# Nanobody substitutions against flagellar protein FliT

Target, flagellar protein FliT from Alphaproteobacteria: METILHYIQELQRMADDLAGGVSDVTRYEEECESFFARLEEIVGDNFPAQASFLEARLTGARANMAYLLRQQGDMERHQSLVKRGLDGIYQSLKNPPLQVEADDGEGDYTY

Starting nanobody, numbered sequentially along the chain: QVQLVESGGRLVQTGGSLRLSCAASGDTFGIDFMGWFRQAPGKEREFVAAIYWDDGNTYYADSVAGRFTISRDNAKNTVALQMNSLKPEDTAIYYCAADLLTPDGSYTYYWGQGTQVTVSS

The predicted pose of the binder on its target:
Amino acid sequence: METILHYIQELQRMADDLAGGVSDVTRYEEECESFFARLEEIVGDNFPAQASFLEARLTGARANMAYLLRQQGDMERHQSLVKRGLDGIYQSLKNPPLQVEADDGEGDYTY
Amino acid sequence: QVQLVESGGRLVQTGGSLRLSCAASGDTFGIDFMGWFRQAPGKEREFVAAIYWDDGNTYYADSVAGRFTISRDNAKNTVALQMNSLKPEDTAIYYCAADLLTPDGSYTYYWGQGTQVTVSS
Repeated sequence: METILHYIQELQRMADDLAGGVSDVTRYEEECESFFARLEEIVGDNFPAQASFLEARLTGARANMAYLLRQQGDMERHQSLVKRGLDGIYQSLKNPPLQVEADDGEGDYTY
Repeated sequence: QVQLVESGGRLVQTGGSLRLSCAASGDTFGIDFMGWFRQAPGKEREFVAAIYWDDGNTYYADSVAGRFTISRDNAKNTVALQMNSLKPEDTAIYYCAADLLTPDGSYTYYWGQGTQVTVSS
């Protein structure tokens, strides 16, 4: 969970930097790709019941980050969409929709 | 509590066009976004396109950008995927999906049953 939060926070920081304008987009392209790829792997490995939908949010965030990397306008809109998508992933993992069914969870309520 | 029903999948020729539709019914309050995913035989399910419900913002996977367009009908809880310039690589089962924010602040995910799209060479 701490590792997932770290990657989300770093991607959000990179979205903020890109929206403000940068002179060296190439470094951001490489870091963004690396962080998204690792985050997608962690989500797929650790949350298989939600993996496809969390990957959809990741893919959306990645697509909007690609617009920021082009530095071609509408920067605030794409910045907001990256951050919204990443926040949605964090909230989904922090407050899972079915805590009681996460395992063989029918028994968990009795304690 | 929410049902998603896809329609429109069929066999088409390379270069052809096809429009998929997904209708949401039931307790649809709190939809955050709706979108399309696809799964080809022997491959993992992949994201295709999504639209945020509040402001209509859209985004696409790189493999379909410029060829596919997602849209919504505000009078009906329906999203559509217009697929142009179809390639054999687009052959897959296409799934509609929705992410709803519940009153307690958590997300609930819904998936449709899928609709088959086959693009012949």

All structures and binding effects here are model predictions, and experiments might show otherwise.

## 1. Tryptophan in place of Asp32

The binder's Asp32, in CDR1, formed salt bridges with the target's Arg57 and Arg84. With tryptophan there, predicted affinity decreased relative to the starting design, which remained the incumbent.

The variant could not be placed reliably on the target. A bulky, neutral indole was probably a poor replacement for a carboxylate that paired with two positive side chains.

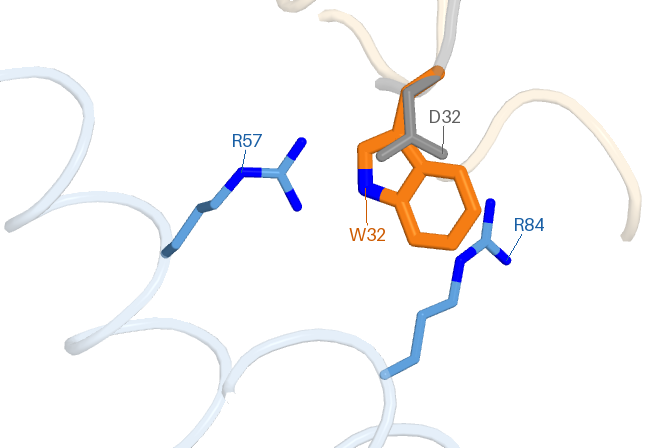
Tryptophan (orange) in place of binder Asp32 (gray), overlaid on the earlier pose, with target Arg57 and Arg84 (blue). Throughout, dashed lines are the polar contacts of just the one model drawn; the text follows the consensus of the predictions, so the two can differ.

## 2. Tryptophan in place of Tyr52

The binder's Tyr52, in CDR2, only grazed the target's Arg57, Leu81, Arg84 and Gly85. The tryptophan variant was predicted to bind more tightly and became the incumbent.

Trp52 packed against Arg57, Arg84 and Gly85, and binder Tyr59, Ser106 and Tyr107 gained contacts too. The larger ring probably reached surface that tyrosine had left uncovered, and aromatic faces generally sit well against arginine.

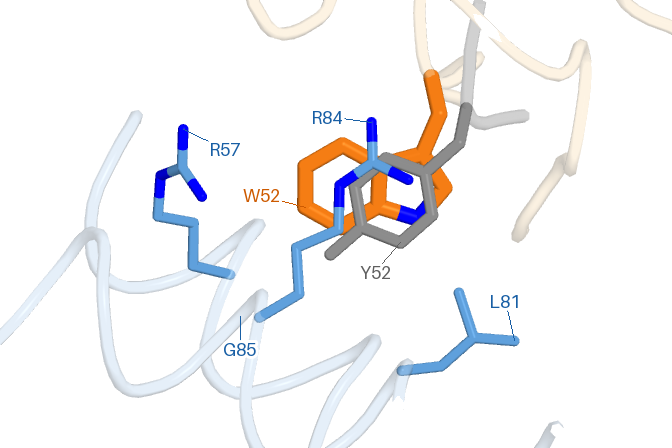
Tryptophan in place of binder Tyr52, with target Arg57, Leu81, Arg84 and Gly85.

## 3. Aspartate in place of Ala97

The binder's Ala97, in CDR3, rested against the target's Phe53. The predicted result of aspartate there was much poorer binding, and the incumbent stood.

No dependable pose emerged. Burying a carboxylate beside a phenyl ring would strip away its water without supplying a polar partner, which may explain the loss.

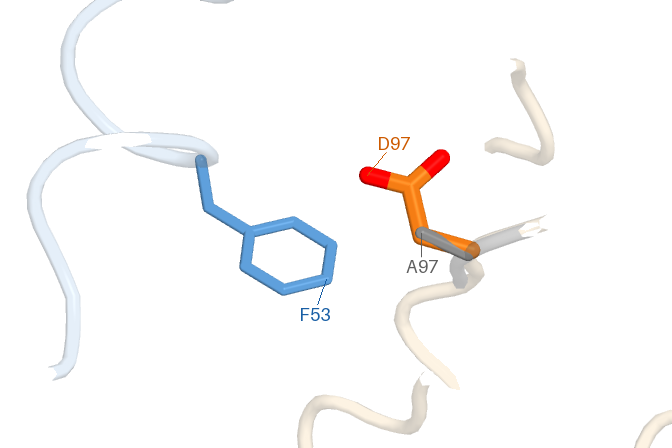
Aspartate in place of binder Ala97, overlaid on the earlier pose, with target Phe53.

## 4. Leucine in place of Phe33, tyrosine in place of Trp52, valine in place of Thr108 and phenylalanine in place of Tyr109

Binder Phe33 in CDR1 packed against target Phe53 and Arg57, and Trp52 against Arg57, Arg84 and Gly85. In CDR3, Thr108 had no lasting contact, while Tyr109 touched target Gln50, Phe53 and Pro97 and hydrogen-bonded to Ser92. Swapped into the incumbent, the four substitutions boosted predicted binding, and all were carried forward.

The pose shifted. Leu33 kept the same partners, Tyr52 packed only on Arg84, and Val108 brushed target Leu98 and Val100. Phe109 lay against Ala51, Ser52, Phe53 and Gln99 and formed backbone hydrogen bonds with Leu98 and Val100. This pairing with the target's strand may have helped, but no single substitution could be credited.

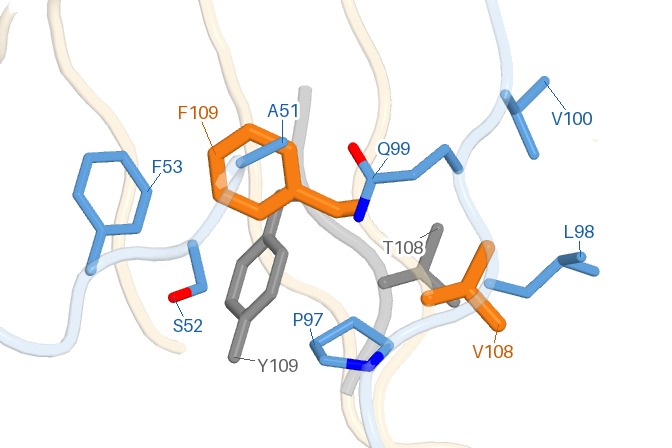
Phenylalanine in place of binder Tyr109 and valine in place of Thr108, with target Ala51 to Phe53 and Pro97 to Val100.

## 5. Methionine in place of Tyr59

The binder's Tyr59, in CDR2, lay against the target's helix at Ala56, Thr59 and Gly60. With methionine there, predicted affinity increased greatly, making this variant the incumbent.

Met59 touched the same three residues. Nearby, binder Tyr52 and Asp55 gained packing on target Leu81, and Asp55 formed a salt bridge with Arg77, while framework Phe47 lost contact with target Phe53. A slim, flexible side chain may have fitted this patch of small residues better than a rigid ring, letting CDR2 settle closer.

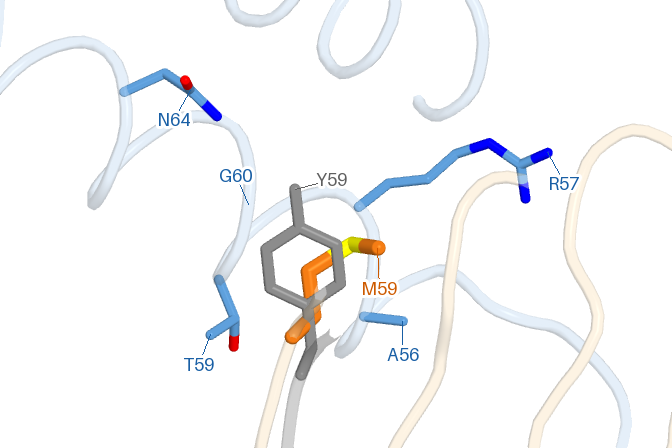
Methionine in place of binder Tyr59, with target Ala56, Arg57, Thr59, Gly60 and Asn64.

## 6. Histidine in place of Asp32, serine in place of Gly35, aspartate in place of Gly56 and valine in place of Asp99

Binder Asp32 paired with target Arg57 and Arg84, while Asp99 in CDR3 paired with Arg57 and packed on Phe53. Gly35 in CDR1 and Gly56 in CDR2 lightly touched target Phe53 and Arg77, respectively. The variant was predicted to bind far less tightly than the incumbent and was dropped.

Its position on the target was uncertain. Removing both acidic partners of Arg57 was a plausible cause, although either glycine substitution could also have contributed.

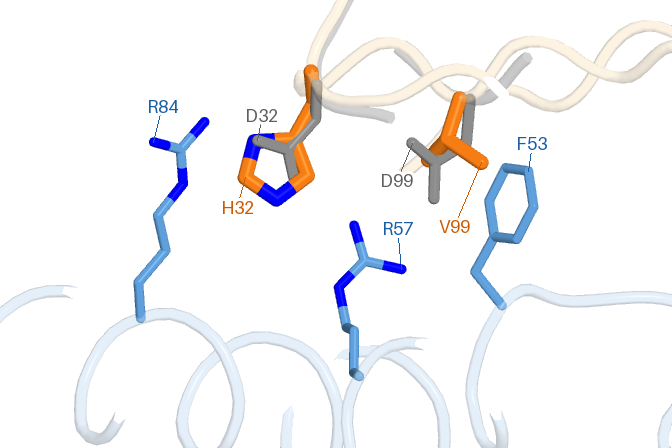
Histidine in place of binder Asp32 and valine in place of Asp99, overlaid on the earlier pose, with target Phe53, Arg57 and Arg84.

## 7. Glycine in place of Phe109

The binder's Phe109 packed against target Ala51, Ser52, Phe53 and Gln99, and its backbone bonded to Leu98 and Val100. Glycine gave poorer predicted binding, so phenylalanine stayed.

Gly109 made no steady contact, even through its backbone, and some CDR2 contacts rearranged. The ring had probably both filled space and held the main chain against the target's strand, which flexible glycine could not do.

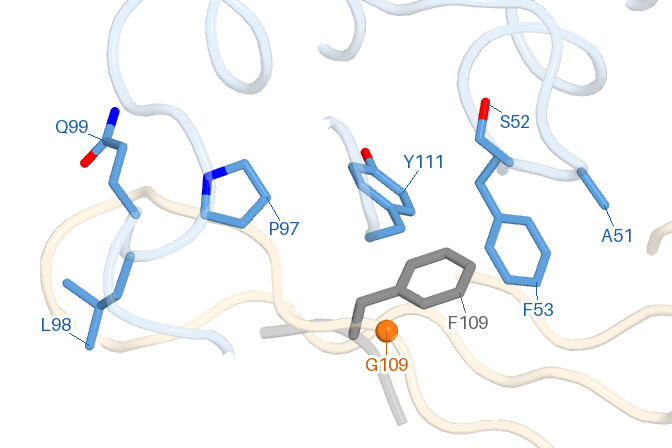
Glycine in place of binder Phe109, with target Ala51 to Phe53 and Pro97 to Gln99.

## 8. Alanine in place of Asp55

The binder's Asp55, in CDR2, formed a salt bridge with target Arg77 and packed on Leu81. Alanine left predicted binding essentially unaltered, and the incumbent was kept.

Ala55 only skimmed Arg77 and Arg84, and the hydrogen bond from binder Asn57 to target Asn64 disappeared. These polar contacts apparently added little, perhaps because water could satisfy the same groups.

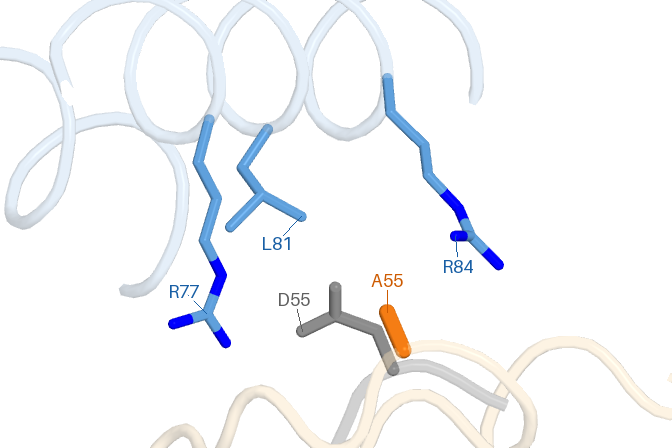
Alanine in place of binder Asp55, with target Arg77, Leu81 and Arg84.

## 9. Glycine in place of Asn57, proline in place of Asp99, lysine in place of Gly105 and leucine in place of Phe109

Binder Asn57 in CDR2 hydrogen-bonded to target Asn64 and packed on Leu81. In CDR3, Asp99 engaged target Phe53 and Arg57, Gly105 grazed Gln91, and Phe109 bridged Phe53 and the strand. Predicted affinity fell sharply relative to the incumbent, and none of the substitutions was kept.

Gly57 only brushed Arg77, and Lys105 found no stable partner. Leu109 preserved the backbone bonds and packed on Phe53, Pro97 and Gln99. Pro99 still touched Phe53 but could not form a salt bridge with Arg57, which also lost its packing with binder Tyr107. Weaker engagement of that arginine was one possible cause among several.

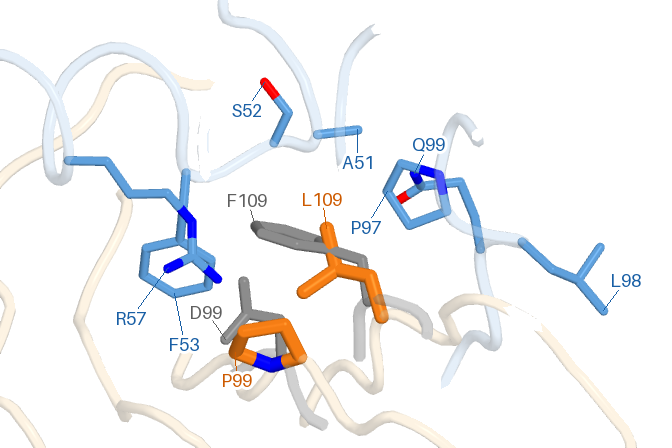
Leucine in place of binder Phe109 and proline in place of Asp99, with target Phe53, Arg57 and Pro97 to Gln99.

## 10. Tryptophan in place of Asp32, aspartate in place of Met34, isoleucine in place of Asn57 and arginine in place of Tyr107

Binder Asp32 paired with target Arg57 and Arg84, Met34 in CDR1 grazed Phe53, and Asn57 contacted Asn64 and Leu81. Tyr107 in CDR3 hydrogen-bonded to target Arg57, packed on Arg57, Gly88 and Pro97, and made a backbone bond with Leu98. The modelled complex was much weaker than the incumbent's, and the variant was discarded.

No reliable pose was found. Trp32 had already been unfavorable alone, Arg107 may have repelled target Arg57, and Asp34 put a charge at a position that usually faces the nanobody's core. Their effects could not be separated.

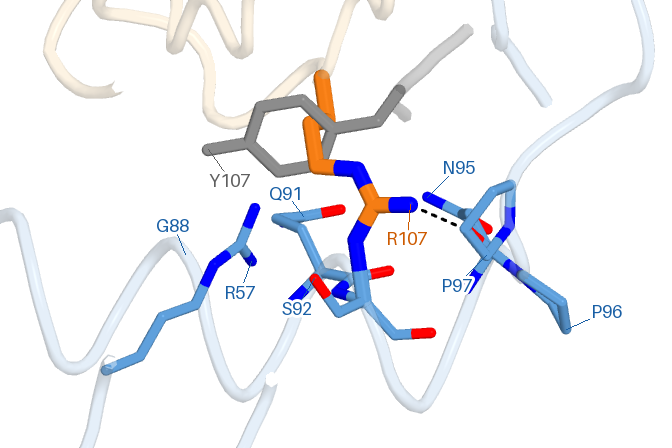
Arginine in place of binder Tyr107, with target Arg57, Gly88, Gln91, Ser92 and Pro97.

## 11. Valine in place of Asp55

Binder Asp55 paired with target Arg77 and rested on Leu81. With valine there, predicted binding was about the same, and aspartate was retained.

Val55 made only glancing contact with Arg77, Leu81 and Arg84, and binder Asn57 again lost its bond to Asn64. As with alanine, the charge seemed dispensable, and extra hydrophobic bulk brought no evident benefit.

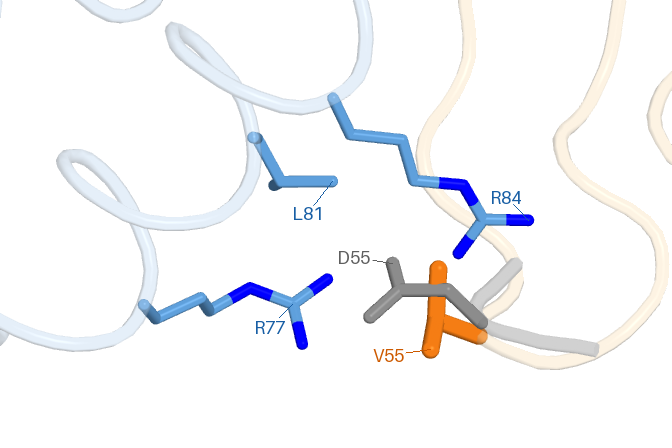
Valine in place of binder Asp55, with target Arg77, Leu81 and Arg84.

## 12. Serine in place of Gly35

The binder's Gly35 lay just within reach of target Phe53. Swapped into the incumbent, serine severely impaired predicted binding and was not adopted.

The pose shifted, leaving Ser35 in light contact with target Ala56. Binder Leu33, Phe37 and Ala50 all lost their packing on Phe53, despite some new contacts elsewhere. Glycine's lack of a side chain had probably left room for that ring, so even serine could displace it.

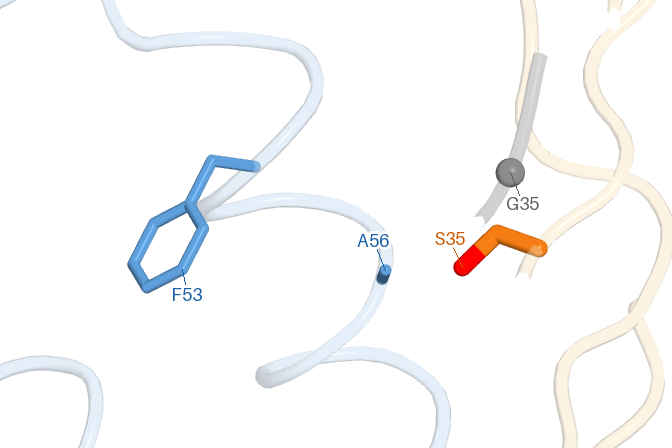
Serine in place of binder Gly35, with target Phe53 and Ala56.

## 13. Serine in place of Tyr52

The binder's Tyr52 packed against target Leu81 and Arg84. With serine there, predicted affinity decreased, and the incumbent stood.

Ser52 scarcely reached Arg84. Binder Asp32 and Asp54 lost their salt bridges to that arginine, and Asp55 lost its bridge to Arg77. New contacts between the binder's N-terminus and target Ala102 and Asp103 did not compensate. An aromatic ring here probably helped hold Arg84 near its acidic partners.

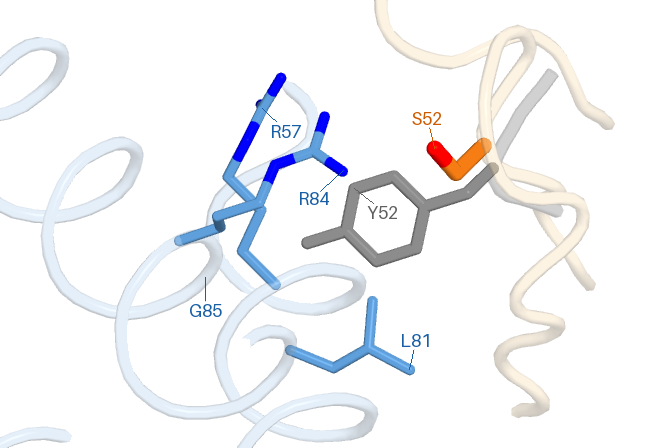
Serine in place of binder Tyr52, with target Arg57, Leu81, Arg84 and Gly85.

## 14. Asparagine in place of Gly35, isoleucine in place of Tyr52, tryptophan in place of Asp99 and leucine in place of Tyr110

Binder Gly35 bordered target Phe53, Tyr52 packed on Leu81 and Arg84, Asp99 engaged Phe53 and Arg57, and Tyr110 in CDR3 lay against Val100. The variant was predicted to bind far less tightly than the incumbent and was set aside.

It had no well-defined pose. Asn35 and Trp99 may have crowded Phe53, and both the ring at 52 and the charge at 99 were gone, so no one substitution could be blamed.

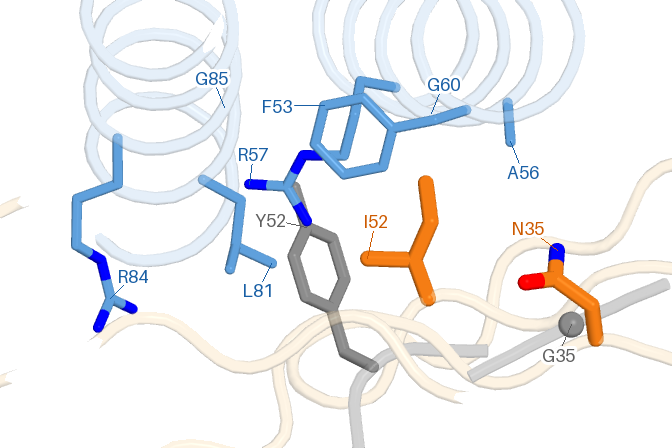
Isoleucine in place of binder Tyr52 and asparagine in place of Gly35, with target Phe53, Arg57, Leu81 and Arg84.

## 15. Phenylalanine in place of Leu33

The binder's Leu33 packed against target Phe53 and Arg57. Restoring the original phenylalanine gave much poorer predicted binding, so leucine stayed.

Phe33 touched the same two residues. Binder Ala97 and Trp111 gained contacts, while Asp55 and Asn57 lost some. Similar CDR2 losses had been harmless in the Asp55 variants, so the contacts did not explain the drop. The larger ring may simply have fitted poorly in this pose.

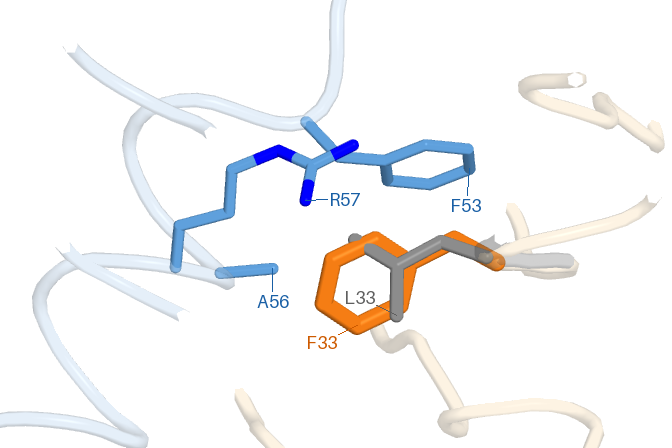
Phenylalanine in place of binder Leu33, with target Phe53, Ala56 and Arg57.

## 16. Arginine in place of Asn57, glutamate in place of Ser106, phenylalanine in place of Tyr107 and serine in place of Val108

Binder Asn57 contacted target Asn64 and Leu81, and Tyr107 engaged Arg57, Gly88, Pro97 and Leu98. On either side of it, Ser106 grazed target Asn95, and Val108 grazed Leu98 and Val100. Together, the substitutions greatly impaired predicted binding, and the incumbent was kept.

The complex could not be modelled with confidence. Possible causes included the missing tyrosine hydroxyl and a new positive charge at binder position 57, near the target's arginine-bearing helix.

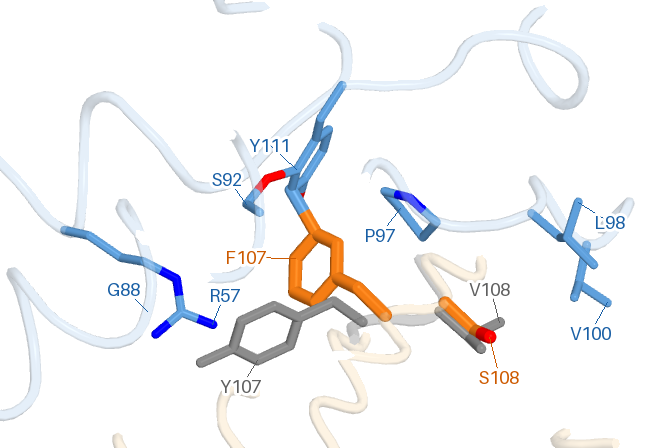
Phenylalanine in place of binder Tyr107 and serine in place of Val108, with target Arg57, Gly88, Pro97, Leu98 and Val100.

## The resulting design

The best design was variant 5, which had a confidently modelled interface and was predicted to bind far better than the start. It carried leucine in place of Phe33, methionine in place of Tyr59, valine in place of Thr108 and phenylalanine in place of Tyr109.

Final sequence: QVQLVESGGRLVQTGGSLRLSCAASGDTFGIDLMGWFRQAPGKEREFVAAIYWDDGNTMYADSVAGRFTISRDNAKNTVALQMNSLKPEDTAIYYCAADLLTPDGSYVFYWGQGTQVTVSS

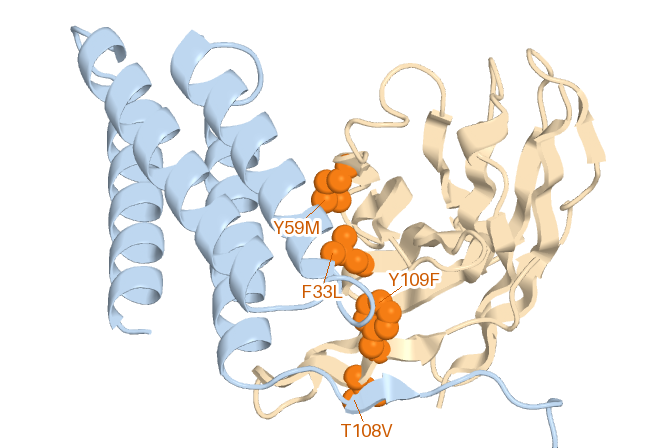
The final complex, with the target pale blue, the binder pale orange and side chains that differ from the start as orange spheres.

## What the predictions favored against FliT

The predictions favored a roomy, largely nonpolar pocket for target Phe53, lined by binder Leu33, Phe37, Ala50 and Phe109, with glycine at 35. Against the neighboring Ala56, Thr59 and Gly60, they preferred methionine to tyrosine at binder position 59.

Target Arg57 and Arg84 were best met by acidic and aromatic side chains: Asp32, Asp54, Asp99, Tyr107 and a ring at 52. Only positions 32 and 52 in that group were varied alone. Tryptophan outperformed tyrosine at 52 in the starting design but was not tried in the final one. Along the target's Leu98 to Ala102, the favored pose used backbone hydrogen bonds from binder Tyr107, Phe109 and Trp111. Position 55 tolerated alanine and valine as well as aspartate.

The predictions argued against adding a side chain at binder position 35, placing aspartate at 97, returning to phenylalanine at 33 in the final pose, trading the charge at 32 for bulk, or cutting the rings at 52 and 109 down to very small residues.